A tryptophan on a helix, with aspartates close by, is the most distinctive residue of this site. It belongs to a putative Se/S carrier protein-like domain-containing protein from Eubacteriales, and the binder is an antibody Fv. Every structure and every rise or fall in binding described here comes from computation, with no measurement to confirm it.

The target, possibly one domain of the full protein: MKQSRMILCRSQSEALLLSRKLSACGIDARLARPPRSPKVRSCSWGLEIETQASDWAADCLADMPPDVWSWEDGG

The starting design: VH: QVQLVQSGAEVKKPGSSVKVSCKASGYTFTNYAIHWVRQAPGQGLEWMGWIDPEDGNTQYNEKFKGRVTITADKSTSTAYMELSSLRSEDTAVYYCARPQKISFYWGQGTTVTVSS VL: DIQMTQSPSSLSASVGDRVTITCKASQNINTNLAWYQQKPGKAPKSLISSASTLQSGVPSRFSGSGSGTDFTLTISSLQPEDFATYFCQQNSRRPLTFGQGTKVEIK

Structure prediction before any mutation:
């Protein structure tokens, strides 16, 4: 199991907004460029979090529109 | 030095409402959500909902939807939980809590007794 | 909702005993599990987060293990101050849910 996972965002603005939402839930996220892949073509930024926080992170972001973010690794 | 200090115990009649306060100190209030959790006598803990104090967004446990309102006042660094249409089964200790990674800092609890 | 089932509901043990408490989740929660200690009239105190991460200031006799659906809290050598009720809690999905508690009584 990887020690970290990435949340893909459509823009830097969305990544910063989501980073603030995660911080409010007590989750540290690092802004980073995602690796190139077919899935990344609509998103230029990512948020790295500890893998242990994945499910809580998804729950904290549950009120966001469904197309704002996704898991870089597919979920 | 993170502290969450709650308002005092309350005795209420069925059908009335209660509003519990939770004053935060030792950190930037708007940086962390405030959760509300209750514990009925002899029972486990039950999550009621939470608020993001920065933008006022809330989420509630469906069990309490329609009866619970969670608010926050940035100017006083205080969160509130109001529970309406009180019933005897709402007798419990009510806690506010702030996330710390995958755990919480807890307030001291507020006892609410609902009796005829 | 994810149901959390603890066992046993209560136990009695002597000072120095090894105590084991289990918690089962009704669906996979990976390692999104915390353990709390609660003494009468007090707020819960966090012991362990992420199934196995010991919180600051918690004695090393406490340890947690497990992933998926089966989790264990262990007290390696029970002390008189460990008389309390212990709860597990999942934070994988809302609503956050807690086990029913395990009351540990010291003989």

Numbering runs sequentially along each chain. Binder residues are marked VH or VL. At the outset, VL faces the target's Gln52, Asp55, Trp56 and Asp59, while VH mainly covers its stretch from Arg20 to Gly26. Each trial is compared with the incumbent, the best design so far.

What does VL S50T do in CDR-L2? Predicted affinity is about the same, so the starting design stays. VL Ser50 hydrogen-bonds to the target's Gln52. Threonine keeps a hydroxyl and adds a methyl, but the variant cannot be placed reliably enough to say whether the bond survives.

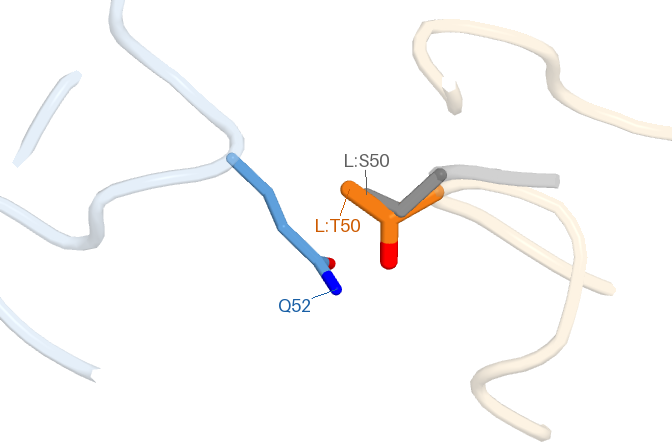
VL S50T beside the target's Gln52, with the old side chain in gray, the new one in orange and target residues in blue. In every panel, a dashed line is a polar contact in that particular model; the text follows the consensus of the predictions, so the two can differ.

How does VH N31S fare in CDR-H1? Predicted affinity is lower. VH Asn31 only grazes the target's Ser23 and Ala24, and the serine variant has no dependable pose, so the contacts leave this loss unexplained.

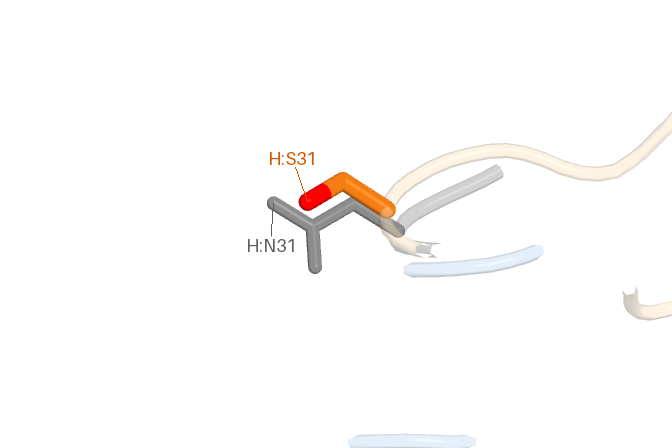
VH N31S laid onto the incumbent's pose, with no target residue near enough to draw.

What about VH K101L in CDR-H3? It lowers predicted affinity. VH Lys101 just brushes the target's Cys25 and Gly26. Leucine removes the charge and branches closer to the backbone, which may be awkward here, though its placement is uncertain.

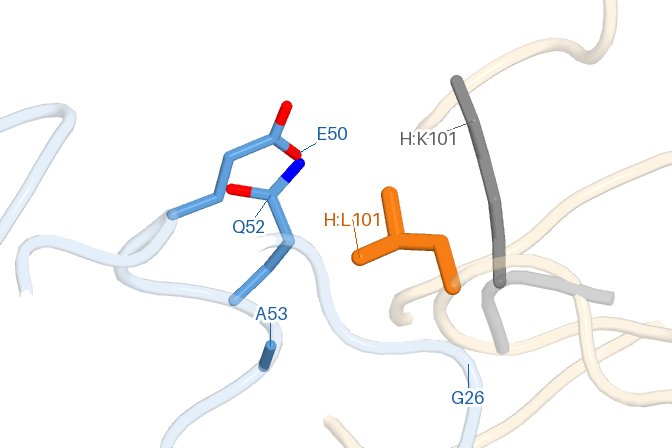
VH K101L with the target's Gly26, Glu50, Gln52 and Ala53.

What happens with VL N32R + R94I? The pair has lower predicted affinity and no trustworthy pose. In the incumbent, VL Asn32 hydrogen-bonds to the target's Asp55. VL Arg94 lies against the target's Asp59, forming a salt bridge and hydrogen bonds that involve the backbone of each residue. Isoleucine cannot make that salt bridge, and arginine may be too long to stand in for asparagine. Either swap could be responsible.

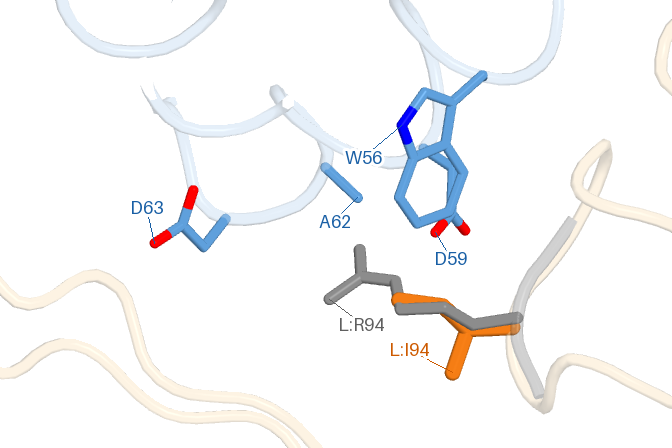
VL R94I laid onto the incumbent's pose, near the target's Trp56, Asp59, Ala62 and Asp63.

Where does VL S92Q in CDR-L3 lead? To lower predicted affinity. VL Ser92 hydrogen-bonds to the target's Asp55. Glutamine can donate such a bond too, but its longer reach may put the amide in the wrong place. The model offers no firm pose to check.

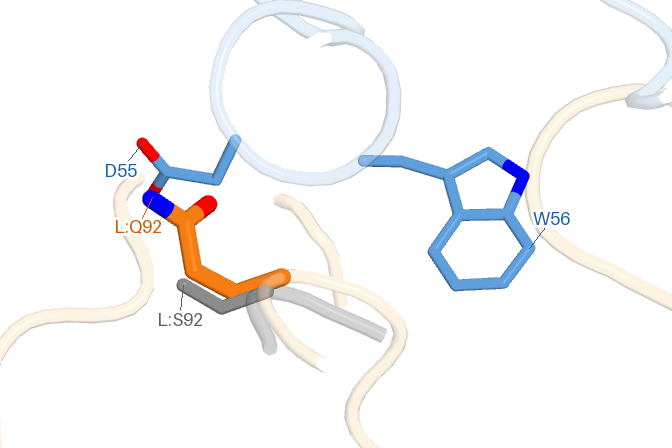
VL S92Q laid onto the incumbent's pose, beside the target's Asp55 and Trp56.

How does CDR-H2 respond to VH D55Y? Predicted affinity comes out lower. VH Asp55 forms a salt bridge with the target's Lys21. The variant's position is unresolved, but a neutral tyrosine cannot supply that charge pairing, a plausible reason for the loss.

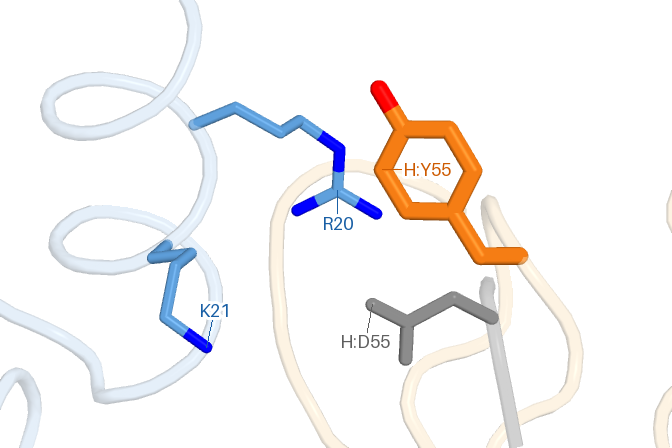
VH D55Y with the target's Arg20 and Lys21.

And VH Y32D in CDR-H1? Again, predicted affinity is lower. VH Tyr32 rests on the target's Gly26, a loop residue with no side chain to keep a ring away from its backbone. Aspartate is small and costly to bury, so it probably covers that surface poorly, although the variant does not settle into a clear pose.

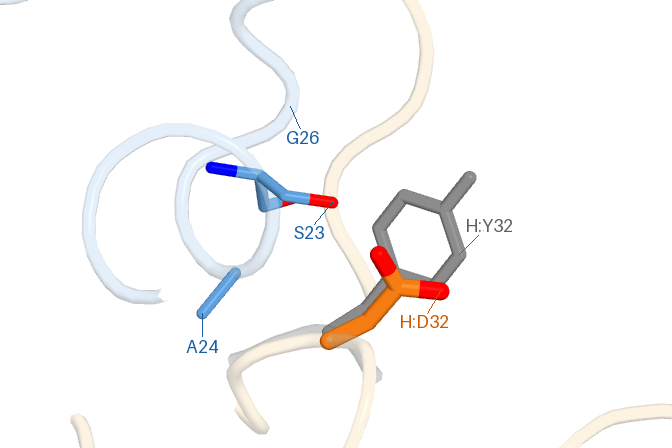
VH Y32D with the target's Ser23, Ala24 and Gly26.

What comes of VL R94T + L96V? Predicted affinity is lower, and the docking is uncertain. Threonine gives up the charge that VL Arg94 offers the target's Asp59, while valine shortens VL Leu96, which sits against the target's Trp56. Both are plausible costs, and this trial cannot separate them.

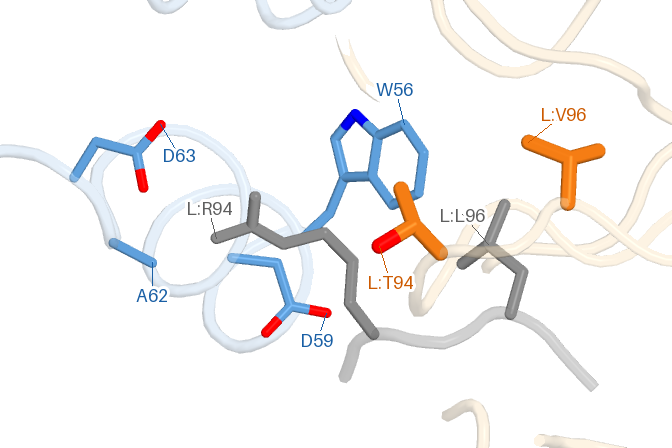
VL R94T + L96V near the target's Trp56, Asp59, Ala62 and Asp63.

What does VL R94G do alone? It too gives lower predicted affinity, with no reliable pose. Glycine keeps a backbone that could hydrogen-bond, but loses the salt bridge and side-chain packing with the target's Asp59, and may loosen the loop. This time the loss belongs to VL position 94.

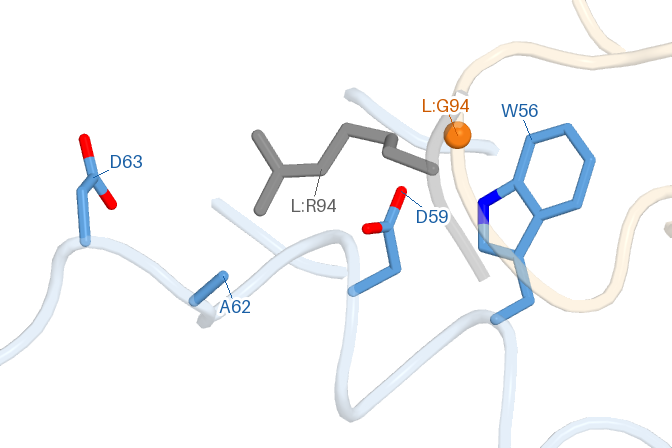
VL R94G near the target's Trp56, Asp59, Ala62 and Asp63.

How does VH E54Y + K101G compare? Predicted affinity is far higher, and both swaps enter the new incumbent. VH Tyr54 lies against the target's Arg20, as the glutamate did, but an aromatic ring offers arginine a broader face and possibly a cation–π interaction. VH Gly101, like the lysine, hardly meets the target's Cys25 and Gly26, so any benefit there may come from extra room or loop flexibility.

The other chain shifts as well. VL Ser50 now packs against the target's Gln52 and VL Arg93 against its Asp59, while VL Ser92 loses its hydrogen bond to the target's Asp55. The whole Fv may be seating differently, and neither swap can take the credit alone.

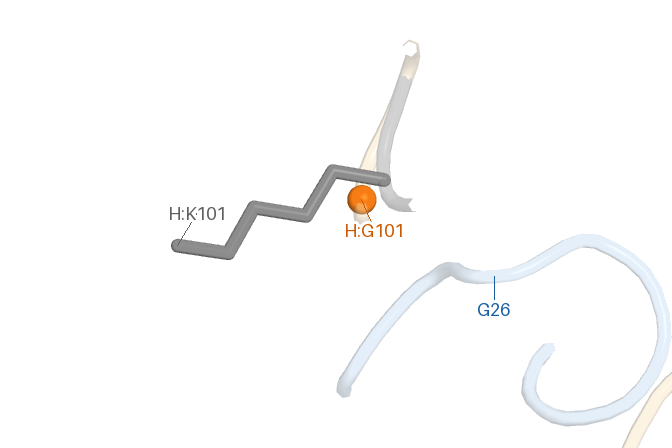
VH K101G beside the target's Gly26.

What follows from VH G101W + VL N32K? Predicted affinity is far lower, and the pose becomes doubtful. Tryptophan puts the largest side chain where glycine has none, which may crowd the target near its Gly26. Lysine replaces VL Asn32, which both hydrogen-bonds to and presses against the target's Asp55. Either could hurt, but neither pair that puts a positive charge at VL position 32 has paid off.

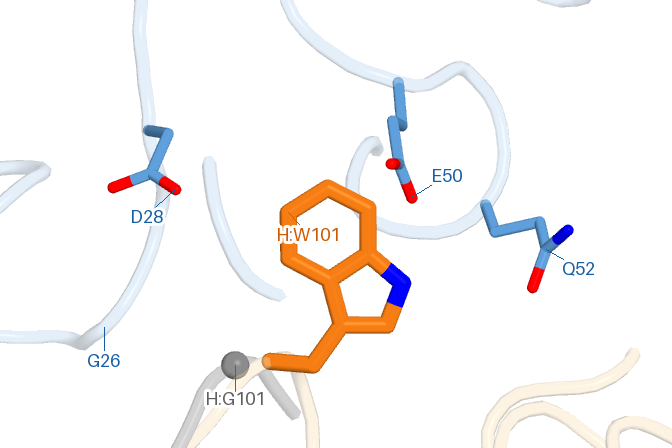
VH G101W laid onto the incumbent's pose, near the target's Gly26, Asp28, Glu50 and Gln52.

What is the effect of VL S92M? Predicted affinity is higher, and this design becomes the incumbent. VL Ser92 by now makes only glancing contact with the target's Asp55, Trp56 and Asp59. Methionine reaches across to lie against that Asp55, apparently filling spare space. Glutamine is similar in length but more polar, and it was tried while the serine still had a hydrogen bond to lose. Either difference could explain the opposite outcomes.

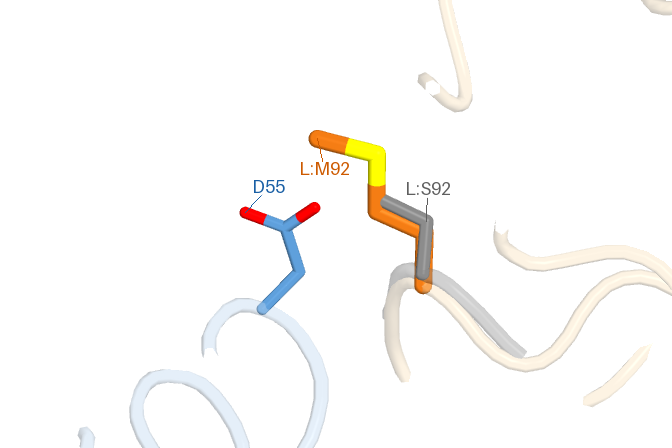
VL S92M beside the target's Asp55.

How does VL R94I fare by itself in this background? Predicted affinity is far lower, and no convincing pose emerges. In the incumbent, VL Arg94 leans on the target's Trp56 besides keeping its salt bridge and hydrogen bonds with the target's Asp59. Isoleucine offers a hydrophobic surface without the reach or charge, which suggests that arginine's combination is what suits this spot.

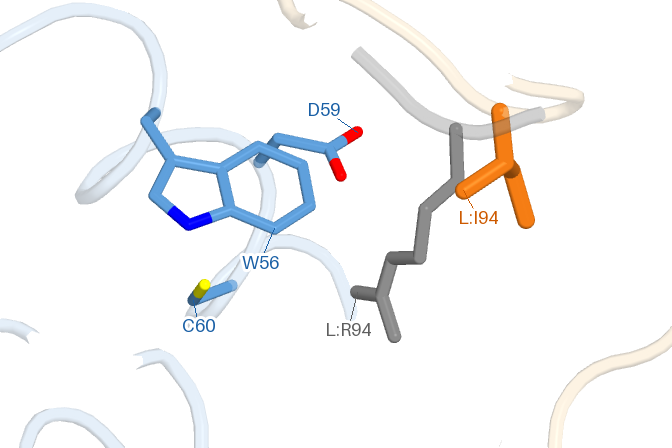
VL R94I laid onto the incumbent's pose, near the target's Trp56, Asp59 and Cys60.

What about VH I102L + VL N91I, one swap in each CDR3? Together they give higher predicted affinity, and both are carried forward. VH Ile102 no longer holds a steady contact, whereas leucine, branching farther out, settles against the target's Gln52 and Ala53. VL Asn91 only skims the target's Trp56, while isoleucine packs against it, a natural match for an indole ring. The gain comes despite VH Trp50 losing contact with the target's Cys25, and each swap's share is unknown.

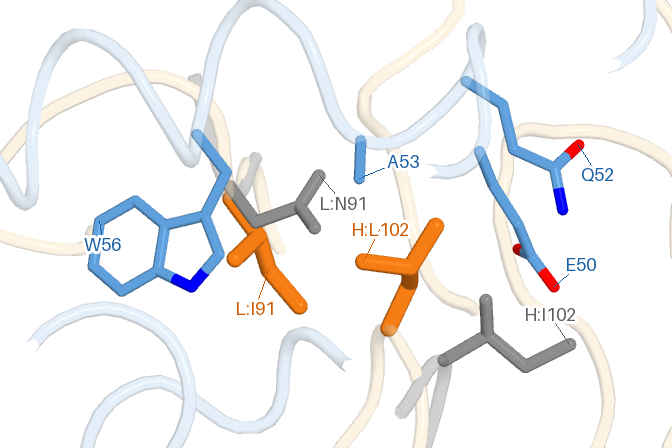
VH I102L + VL N91I with the target's Glu50, Gln52, Ala53 and Trp56.

What does VL I91Y + M92K bring? Predicted affinity is essentially unchanged, so the incumbent stands. VL Tyr91 takes over the packing against the target's Trp56, and VL Lys92 lies along the target's Asp55 as methionine did, with no salt bridge appearing. Both positions may tolerate some variety while the packing holds, though opposing effects could also cancel.

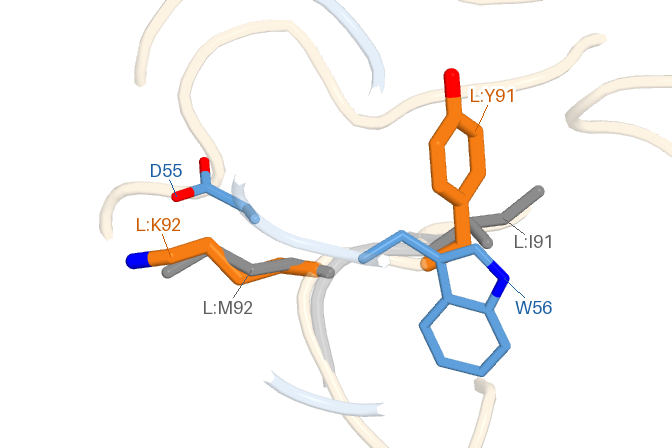
VL I91Y + M92K with the target's Asp55 and Trp56.

The best design overall carries VH E54Y + K101G + I102L and VL N91I + S92M. Its predicted affinity is far higher than the starting design's, and its interface is modelled with confidence.

Its sequence: VH: QVQLVQSGAEVKKPGSSVKVSCKASGYTFTNYAIHWVRQAPGQGLEWMGWIDPYDGNTQYNEKFKGRVTITADKSTSTAYMELSSLRSEDTAVYYCARPQGLSFYWGQGTTVTVSS VL: DIQMTQSPSSLSASVGDRVTITCKASQNINTNLAWYQQKPGKAPKSLISSASTLQSGVPSRFSGSGSGTDFTLTISSLQPEDFATYFCQQIMRRPLTFGQGTKVEIK

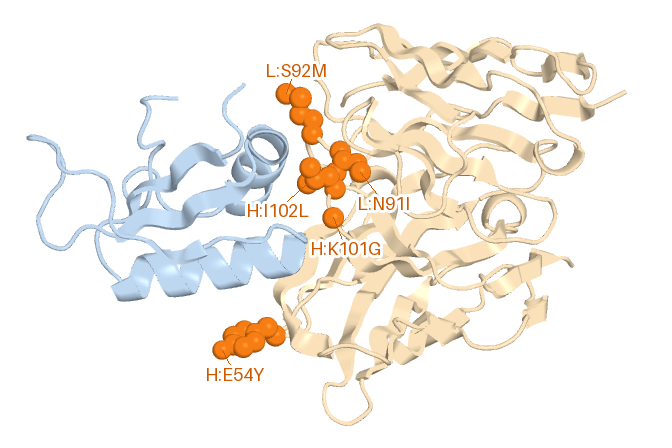
The final complex, with the target in pale blue, the binder in pale orange and the side chains that differ from the start as orange spheres.

What this target wants, as far as the predictions go, is close packing around its Trp56 and well-placed partners for the nearby aspartates. They most clearly favor keeping VL Arg94, which spans the target's Trp56 and Asp59. VL Ile91 and Leu96 supply hydrophobic cover for the tryptophan. The target's Asp55 is served by hydrogen bonds from VL Asn30 and Asn32, and by a long packing side chain such as methionine at VL position 92.

On VH, the favored arrangement has Leu102 against the target's Gln52 and Ala53, Tyr32 and Pro99 over its Gly26, and backbone hydrogen bonds from Asn31 and Ala33 to its Ala24. The target's Arg20 gets a salt bridge from VH Asp52 and a ring from VH Tyr54, whose advantage is seen only together with VH Gly101.

The predictions argue against replacing VL Arg94, putting leucine at VH position 101, or swapping VH Asn31 for serine, VH Tyr32 for aspartate or VH Asp55 for tyrosine. Tryptophan at VH position 101 and long positive side chains at VL position 32 also look unpromising, though those appear only in pairs.